Target, a WYL domain-containing protein from a Chloroflexota bacterium (possibly a single domain of it): MPTIRSKADYEYCLLEILRDARGRVSRVQVYRDFERRYYSSVGGEERTGSSHGGTGPPKWQRGLDDAARRLIINRKVYAPDEDSLEIV

Starting antibody Fv: VH: QVQLVQSGAEVKETGESLNISCKVSGNTFKYNAISWVRQMPGNGLEWMGRIDLEDSYTNYRPSFQGHVTISADKSTSTAYLQWRSLKASDTAMYYCARESVKETGGRLTLTPVDIWGQGTMVTVSS VL: EIVMTQSPLTLPVTPGAPASISCRSSQSVQTRSGKYLLDWYLQKPGQSPQLLIYLVSNRFSGVPDRFSGSGSGTDFTLKISRVEAEDVGVYYCMQNLRTDDFGQGTRLEIK

Folding the sequences together gives this model.
């Protein structure tokens, strides 16, 4: 598995998680599923915090959130409520 | 109050290039996507494509792919619609319209397409 | 790409009378969670389009309650209970499940 760090990498991972889920998936479950499937492929930089000083949520969580945003805007993913996602 | 302000009307000849703009102004959510919509004279609305102003990720209706270029300048919150070589059939009113993604603590909510620009009339004579 | 078909294309209405506009999609516009991604817009003469109804039946802020939307499957309806002169214009349905596709428009006229 190549290192996960690009926009396309996160989009691929998110789509696979949602496609396999067969229904809506909570944001917490997305993070858990990503970690379970892909964390060993996440680059060292992406494991550090997203805030100044390396605090806050890991950068890979931001990567997934940004991927969700792009996929929602581009009609590949739907957010039926504030807490969940599903494949279109 | 949020506004989409479009560049002024254009009168052009076939073969000329053109760049028209759509600026998002006012207090808005952090993330905005701008769609371009064509309305040919006497006709209905036709979605052309969309751009995410945050990272310039674009998506085109296939019939417009390669015929126009959609781009953005994040620093000015401006989207652009560009032609390299205009055709008479490009004569139309062009609207921009926005939708926003609200983000709070990792939660994402897409607004409907709720705000439209005033339109830019483009006239292309042969 | 989903073809959105509106009827009628022109709708003359006596002031104060009800009006009904139909929109039919060539494919489902339903999400996996059961929501229909179907919106309605009004373009008044000389103006930009404005949002009226989103997700089939939700009135957008400031839209009078004489406007209502309904539908399921591939068949959707916009109703105006009592048409007023300010309601003149072209009404478009639009789906945004997979792409963004407008209907061809229904021109509402006062007769």
């Amino acid at each position: 598995m190549p290192t996960i760090r690009s926009k396309a990498d996160y989009e691929y991972c998110l789509l696979e998680i949602l496609r396999d889920a067969r229904g809506r998936v909570s944001r917490v479950q997305v993070y858990r599923d990503f970690e379970r499937r892909y964390y060993s492929s996440v680059g060292g930089e992406e494991r550090t915090g997203s805030s100044h000083g390396g605090t806050g949520p890991p950068k890979w969580q931001r990567g997934l959130d940004d991927a969700a945003r792009r996929l929602i805007i581009n009609r590949k993913v739907y957010a039926p409520d504030e807490d969940s996602l599903e494949i279109v | 109050q949020v506004q989409l302000v479009q560049s002024g009307a254009e009168v052009k000849e076939t073969g000329e290039s053109l760049n028209i703009s759509c600026k998002v102004s006012g207090n808005t959510f952090k993330y905005n996507a701008i769609s371009w919509v064509r309305q040919m004279p006497g006709n209905g609305l036709e979605w052309m494509g969309r751009i995410d102003l945050e990272d310039s990720y674009t998506n085109y209706r296939p019939s417009f792919q390669g015929h126009v270029t959609i781009s953005a300048d994040k620093s000015t919150s401006t989207a652009y619609l560009q032609w390299r070589s205009l055709k008479a059939s490009d004569t139309a009113m062009y609207y921009c319209a926005r939708e926003s993604v609200k983000e709070t603590g990792g939660r994402l909510t897409l607004t409907p397409v709720d705000i439209w620009g005033q339109g830019t009339m483009v006239t292309v004579s042969s | 790409e989903i073809v959105m078909t509106q009827s009628p294309l022109t709708l003359p209405v006596t002031p104060g009378a009800p009006a009904s506009i139909s929109c039919r999609s060539s494919q489902s516009v339903q999400t996996r969670s059961g929501k229909y991604l179907l919106d309605w817009y009004l373009q008044k003469p000389g103006q930009s389009p404005q949002l009226l109804i989103y997700l089939v039946s939700n009135r957008f802020s400031g839209v009078p309650d004489r406007f209502s939307g309904s539908g399921s499957g591939t068949d959707f309806t916009l109703k105006i209970s009592r048409v007023e002169a300010e309601d003149v214009g072209v009404y478009y349905c639009m789906q945004n499940l997979r792409t963004d596709d407008f209907g061809q428009g229904t021109r509402l006229e006062i007769k």

The site comprised a largely basic helical surface (Lys7, Arg27, Arg62, Arg69, Arg70, Ile72, Ile73 and Asn74), a loop region spanning Arg75, Tyr78, Pro80, Glu82 and Asp83, and the terminal segment from Glu86 to Val88. Antibody residues are marked heavy or light and numbered sequentially along each chain; unmarked residues belong to the target. All structures and outcomes are model predictions, plausible but not verified by experiment.

## Design 1: heavy 106, light 32

Changing heavy glycine 106 to serine and light arginine 32 to serine lowered predicted affinity relative to the starting antibody. Heavy Ser106 preserved the backbone hydrogen bond to Arg27. Light Ser32 still bonded to Glu86 but gave up the arginine's packing and hydrogen bond with Ile87, suggesting that it was too short for this CDR-L1 position.

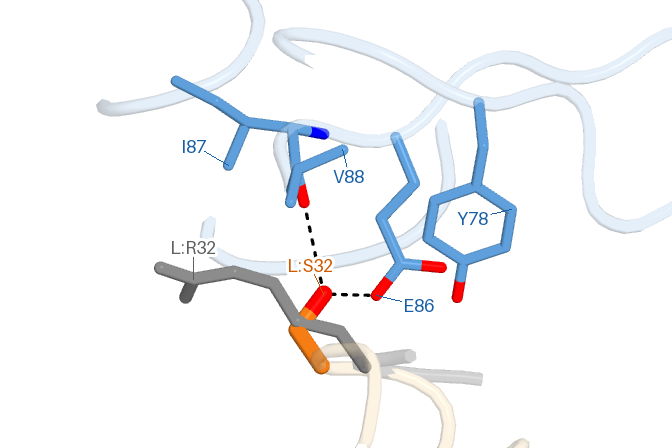
Light arginine 32 (old side chain, gray) to serine (new, orange), with target Glu86, Ile87 and Val88 in blue. Dashes in these pictures mark polar contacts in a single prediction; some don't hold up in repeat predictions, and the text doesn't count them.

## Design 2: heavy 103, light 32

With heavy glutamate 103 to aspartate and light arginine 32 to phenylalanine, predicted binding moved neither up nor down appreciably, and the starting antibody remained the current lead. Heavy Asp103 lost a salt bridge to Arg62 but also escaped the like charge of Asp65. Light Phe32 still lay against Ile87, so bulk may matter more than charge there.

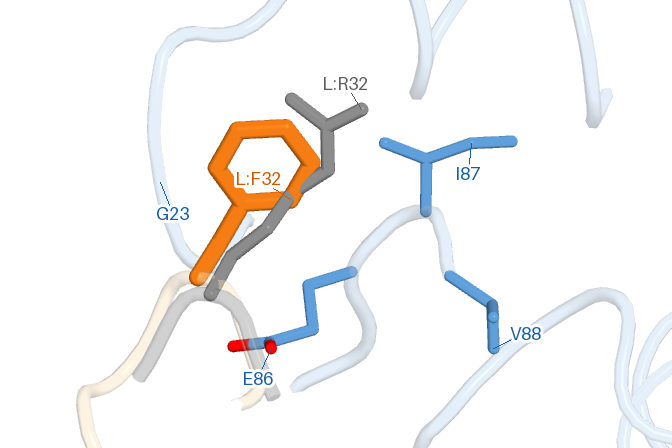
Light arginine 32 to phenylalanine, near Glu86 and Ile87.

## Design 3: light 31 and 96

Following light threonine 31 to tryptophan and light asparagine 96 to glutamate, the complex showed severely impaired predicted binding. Light Thr31 had touched Tyr78 and hydrogen-bonded to Glu86, while light Asn96 had engaged Arg75. The variant could not be placed reliably, so crowding by the indole remained a conjecture.

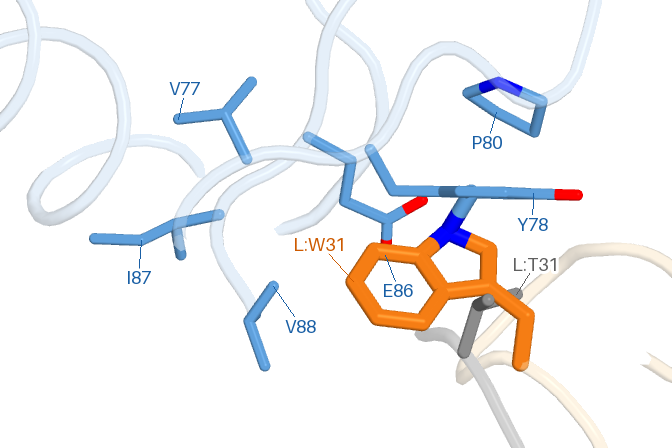
Light threonine 31 to tryptophan, with Tyr78, Pro80 and Glu86.

## Design 4: heavy 57 and 103

Heavy tyrosine 57 to glutamate, with heavy glutamate 103 to aspartate, improved predicted affinity, and this design became the current lead. In CDR-H2, aromatic packing against Arg70 and Asn74 gave way to a salt bridge with Arg70, which heavy Asp55 relinquished. Heavy Asp103 made no persistent contact. An added acid plausibly suited the basic helix despite nearby Glu11, although neither substitution was tested alone.

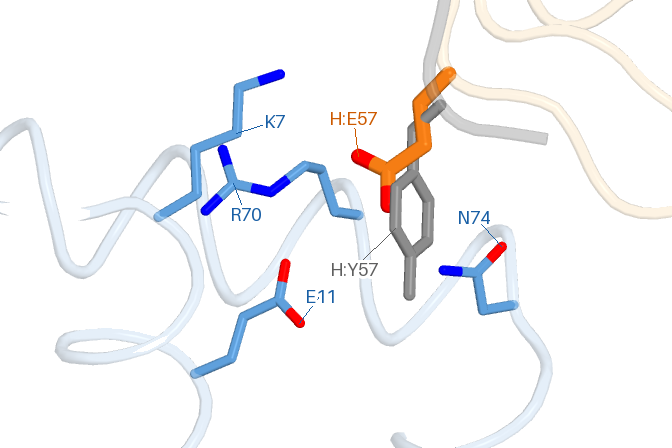
Heavy tyrosine 57 to glutamate, with Glu11, Arg70 and Asn74.

## Design 5: heavy 107, light 98

For heavy arginine 107 to isoleucine and light arginine 98 to leucine, the direction of predicted binding was steeply downward. Heavy Arg107 had rested on Glu82 and paired with Asp83, and light Arg98 had contacted Val88. No dependable arrangement emerged, but removing the charge that complemented the acidic loop was a plausible cause.

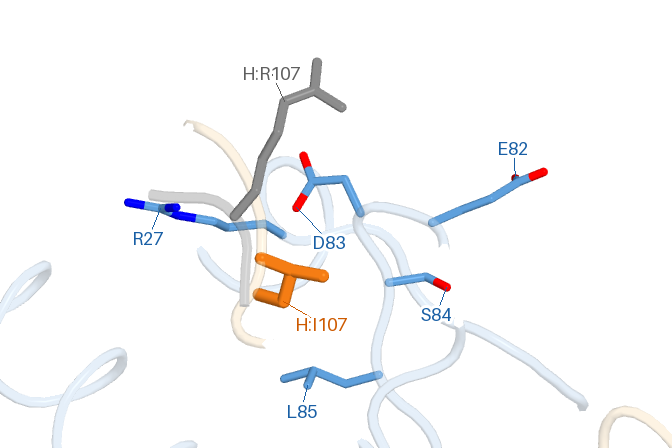
Heavy arginine 107 to isoleucine, near Glu82 and Asp83.

## Design 6: heavy 110, light 100

After heavy leucine 110 to serine and light aspartate 100 to valine, modelled binding was impaired. Heavy Ser110 traded hydrophobic contact with Ile72 for contact with Tyr78 and hydrogen bonds to the Ala79 backbone. Light Val100 could not form the salt bridge to Arg75. The new contacts apparently failed to offset these losses.

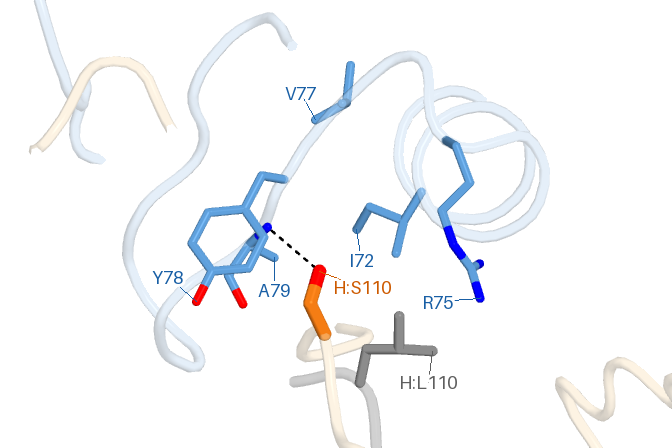
Heavy leucine 110 to serine, with Ile72, Tyr78 and Ala79.

## Design 7: heavy 50, light 35

Heavy arginine 50 to tryptophan and light lysine 35 to phenylalanine brought a large decline in predicted affinity. The original side chains had hydrogen-bonded to the backbone of Ile73 and Pro80, respectively, while touching Ile73 and Tyr78. Rigid aromatics might not reproduce those bonds, but the modelled complex was too uncertain to tell.

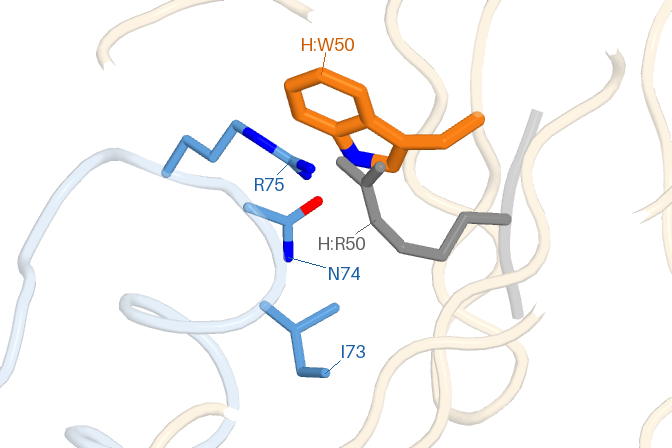
Heavy arginine 50 to tryptophan, with Ile73, Asn74 and Arg75.

## Design 8: light 35

Light lysine 35 to asparagine moved predicted binding upward and was carried into the current lead. The asparagine kept contact with Tyr78 and hydrogen-bonded to it instead of to the Pro80 backbone. A short amide may hold the tyrosine more precisely than a flexible lysine. Elsewhere, heavy Arg107 gained a salt bridge to Glu82.

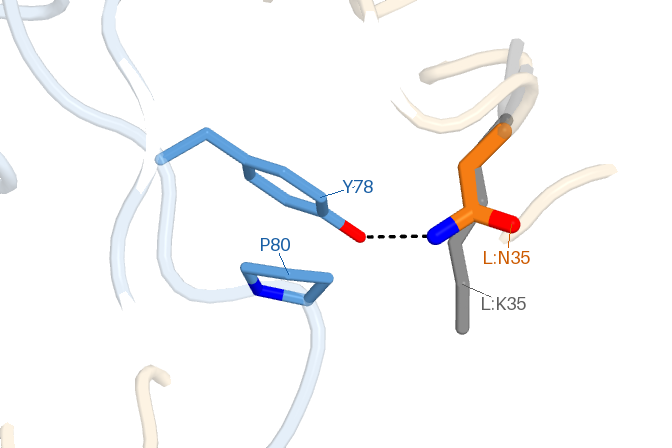
Light lysine 35 to asparagine, beside Tyr78 and Pro80.

## Design 9: heavy 55 and 100

Following heavy aspartate 55 to glutamate and heavy serine 100 to alanine, the complex showed improved predicted binding, and both substitutions joined the current lead. Heavy Glu55 retained the salt bridges to Lys7 and Arg69 and also leaned against Arg70, perhaps helped by its extra methylene. Heavy residue 100 had no stable target contact in either form, though an indirect contribution could not be excluded.

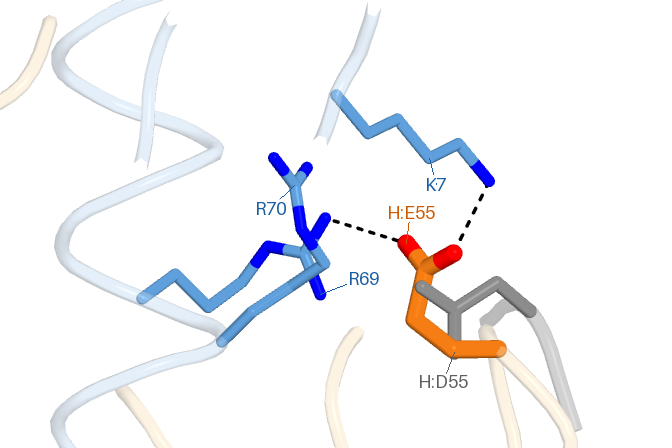
Heavy aspartate 55 to glutamate, with Lys7, Arg69 and Arg70.

## Design 10: heavy 109

Heavy threonine 109 to asparagine gave lower predicted affinity than the current lead. The threonine had only grazed Glu82, whereas the asparagine contacted it more fully and bonded to the Asp81 backbone. However, heavy Asp103 lost a salt bridge it had by then formed with Arg62, and heavy Gly105 lost its bond to Arg27. The local gain may have displaced the rest of CDR-H3.

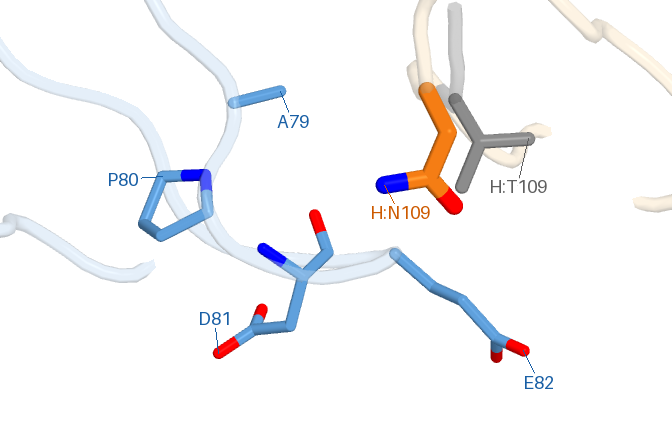
Heavy threonine 109 to asparagine, near Asp81 and Glu82.

## Design 11: heavy 59 and 110

With heavy asparagine 59 to threonine and heavy leucine 110 to tyrosine, predicted binding went down. Heavy Thr59 turned a marginal contact with Asn74 into a hydrogen bond, but heavy Tyr110 merely brushed Ile72 and Arg75. Like serine earlier, tyrosine seemed a poorer match for Ile72 than leucine.

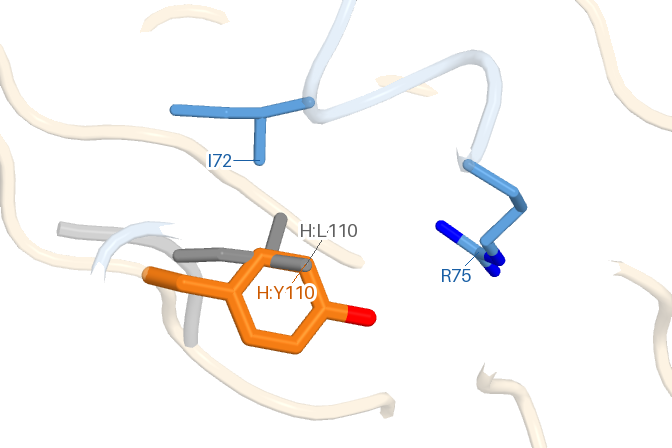
Heavy leucine 110 to tyrosine, with Ile72 and Arg75.

## Design 12: light 33 and 96

After light serine 33 to tyrosine and light asparagine 96 to alanine, modelled binding was greatly impaired. Light Tyr33 left Pro80 for Gly23 and Arg24, and touched Glu86 without hydrogen-bonding to it. Light Ala96 kept only its backbone bond to Arg75. Heavy-chain salt bridges to Arg62 and Arg69 also disappeared, suggesting a wider shift of the interface.

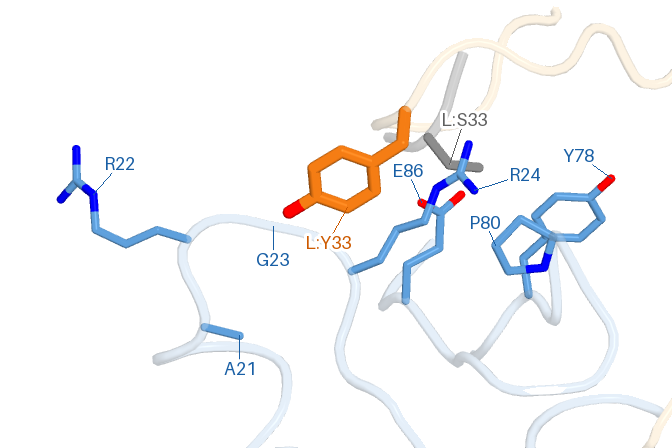
Light serine 33 to tyrosine, with Gly23, Arg24, Pro80 and Glu86.

## Design 13: heavy 108, light 98

Heavy leucine 108 to asparagine, with light arginine 98 to tyrosine, reduced predicted affinity. The leucine had covered Ala68, Arg69 and Ile72, whereas the asparagine reached only Ile72, probably a poor exchange on this nonpolar patch. Light Tyr98 stayed against Val88 but lost the hydrogen bond to its backbone.

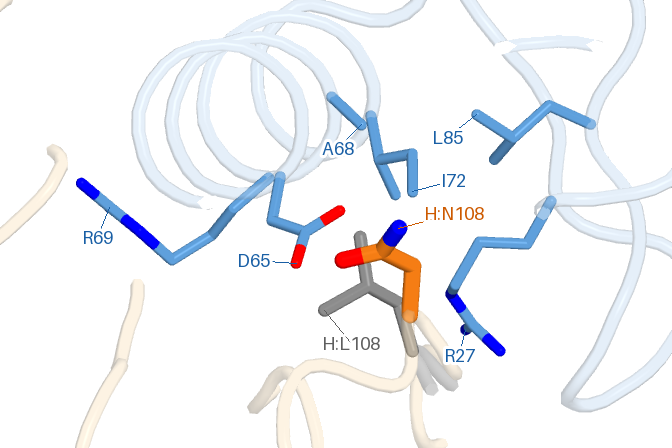
Heavy leucine 108 to asparagine, with Ala68, Arg69 and Ile72.

## Design 14: light 97

Light leucine 97 to isoleucine left predicted binding essentially level, and the current lead was kept. Packing against Val88 became a glancing contact with Val88 and Arg75, suggesting that this CDR-L3 position tolerated a change in branching.

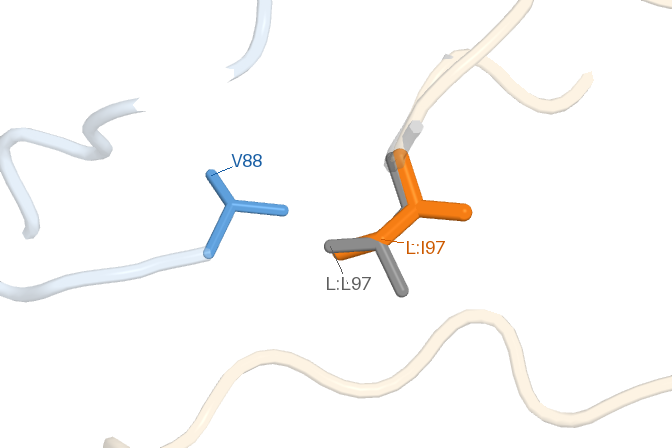
Light leucine 97 to isoleucine, beside Val88.

## Design 15: light 33 and 98

Following light serine 33 to leucine and light arginine 98 to methionine, predicted binding was strongly impaired. Light Leu33 kept its backbone bond to Glu86, but lacked the serine's hydroxyl and turned toward Gly23 and Arg24. Light Met98 lost Val88 and scarcely reached Arg75. The resemblance to design 12 suggested that light position 33 needed a small polar residue.

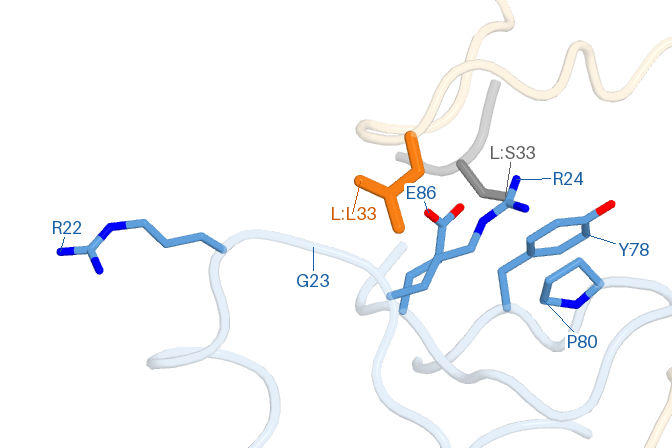
Light serine 33 to leucine, with Gly23, Arg24, Pro80 and Glu86.

## Design 16: heavy 31 and 108

Heavy tyrosine 31 to phenylalanine and heavy leucine 108 to isoleucine caused a large decline in predicted affinity. Heavy Phe31 still rested on Arg69. Heavy Ile108, however, left Ala68, Arg69 and Ile72 and formed a main-chain hydrogen bond with Glu82. Its β-branching may have reshaped CDR-H3, implying that hydrophobicity alone was insufficient.

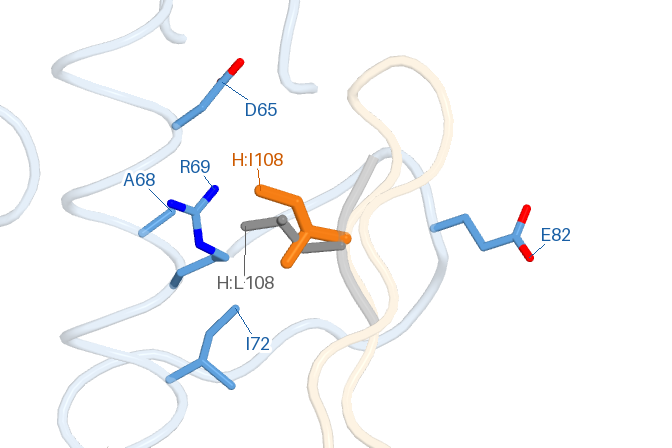
Heavy leucine 108 to isoleucine, with Ala68, Arg69, Ile72 and Glu82.

## Design 17: heavy 55 and 57

Heavy glutamate 55 to aspartate and heavy glutamate 57 to tyrosine, both reversions, sent predicted binding sharply downward. Heavy Asp55 paired with Arg69 and Arg70 but no longer with Lys7. Heavy Tyr57 lay against Arg70 and Asn74 and bonded to Glu11, replacing the glutamate's hydrogen bond to Asn74. Reduced negative charge and reach may have contributed, although the contacts did not explain so large a drop.

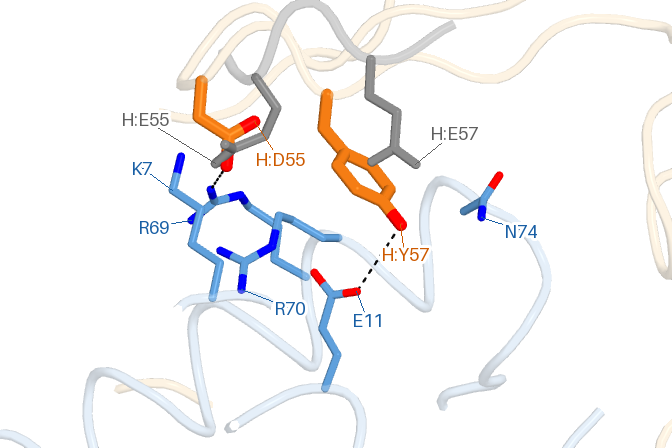
Heavy glutamate 55 to aspartate and glutamate 57 to tyrosine, with Lys7, Glu11, Arg69, Arg70 and Asn74.

## Design 18: heavy 103, light 35

After heavy aspartate 103 to glutamate and light asparagine 35 to lysine, the complex showed weaker predicted binding. Heavy Glu103 paired with Arg27 and Arg69 instead of Arg62, while heavy Glu55 lost its bridge to Arg69. Light Lys35 touched Tyr78 and Pro80 without hydrogen-bonding to either, consistent with the preference for asparagine in design 8.

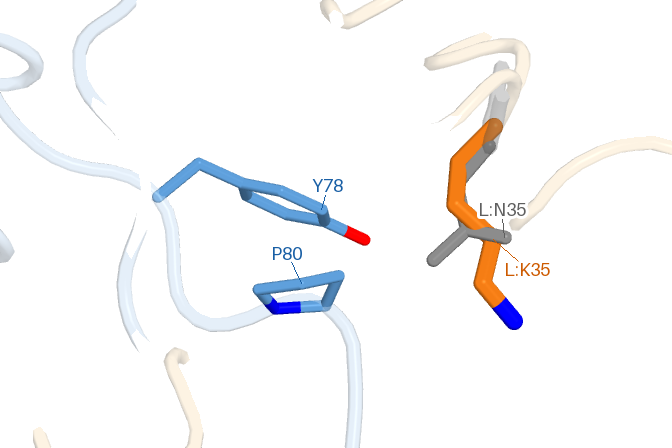
Light asparagine 35 to lysine, beside Tyr78 and Pro80.

## Final design and target preferences

Design 9 was the best overall, with a confidently modelled interface and much stronger predicted binding than the starting antibody. It carried heavy Glu55, Glu57, Ala100 and Asp103, and light Asn35.

Final sequence: VH: QVQLVQSGAEVKETGESLNISCKVSGNTFKYNAISWVRQMPGNGLEWMGRIDLEESETNYRPSFQGHVTISADKSTSTAYLQWRSLKASDTAMYYCAREAVKDTGGRLTLTPVDIWGQGTMVTVSS VL: EIVMTQSPLTLPVTPGAPASISCRSSQSVQTRSGNYLLDWYLQKPGQSPQLLIYLVSNRFSGVPDRFSGSGSGTDFTLKISRVEAEDVGVYYCMQNLRTDDFGQGTRLEIK

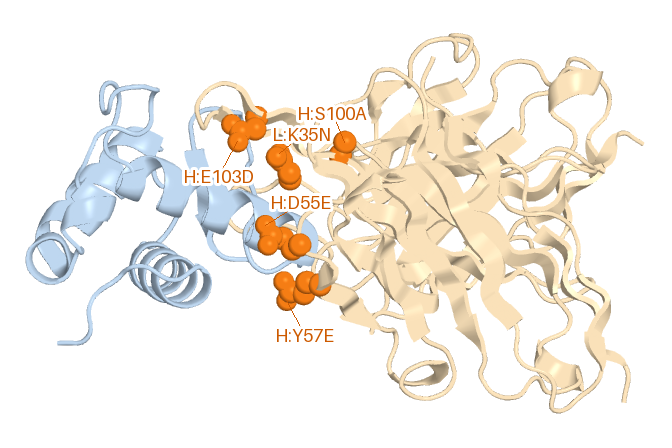
The final complex, with the target in pale blue, the antibody in pale orange and side chains that differ from the start as orange spheres.

The predictions favored acidic side chains facing the basic helical surface, particularly glutamates at heavy 55 and 57 near Lys7, Arg69, Arg70 and Asn74. Heavy Asp103 paired with Arg62, heavy Glu99 and light Asp100 with Arg75, and heavy Arg107 with the acidic Glu82 and Asp83. Leucines at heavy 108 and 110 suited the patch around Ile72, and heavy Arg50 bonded to the Ile73 backbone. Around Tyr78 and Glu86, the models preferred small polar residues (light Thr31, Ser33 and Asn35), with a larger side chain at light 32 against Ile87 and light Arg98 at Val88.

The predictions argued against bulky residues at light 31 and 33, replacing the CDR-H3 leucines, removing charged partners, and adding local contacts at the expense of others along CDR-H3. Most of these preferences were inferred from paired substitutions; only light Asn35 was shown to improve predicted binding on its own.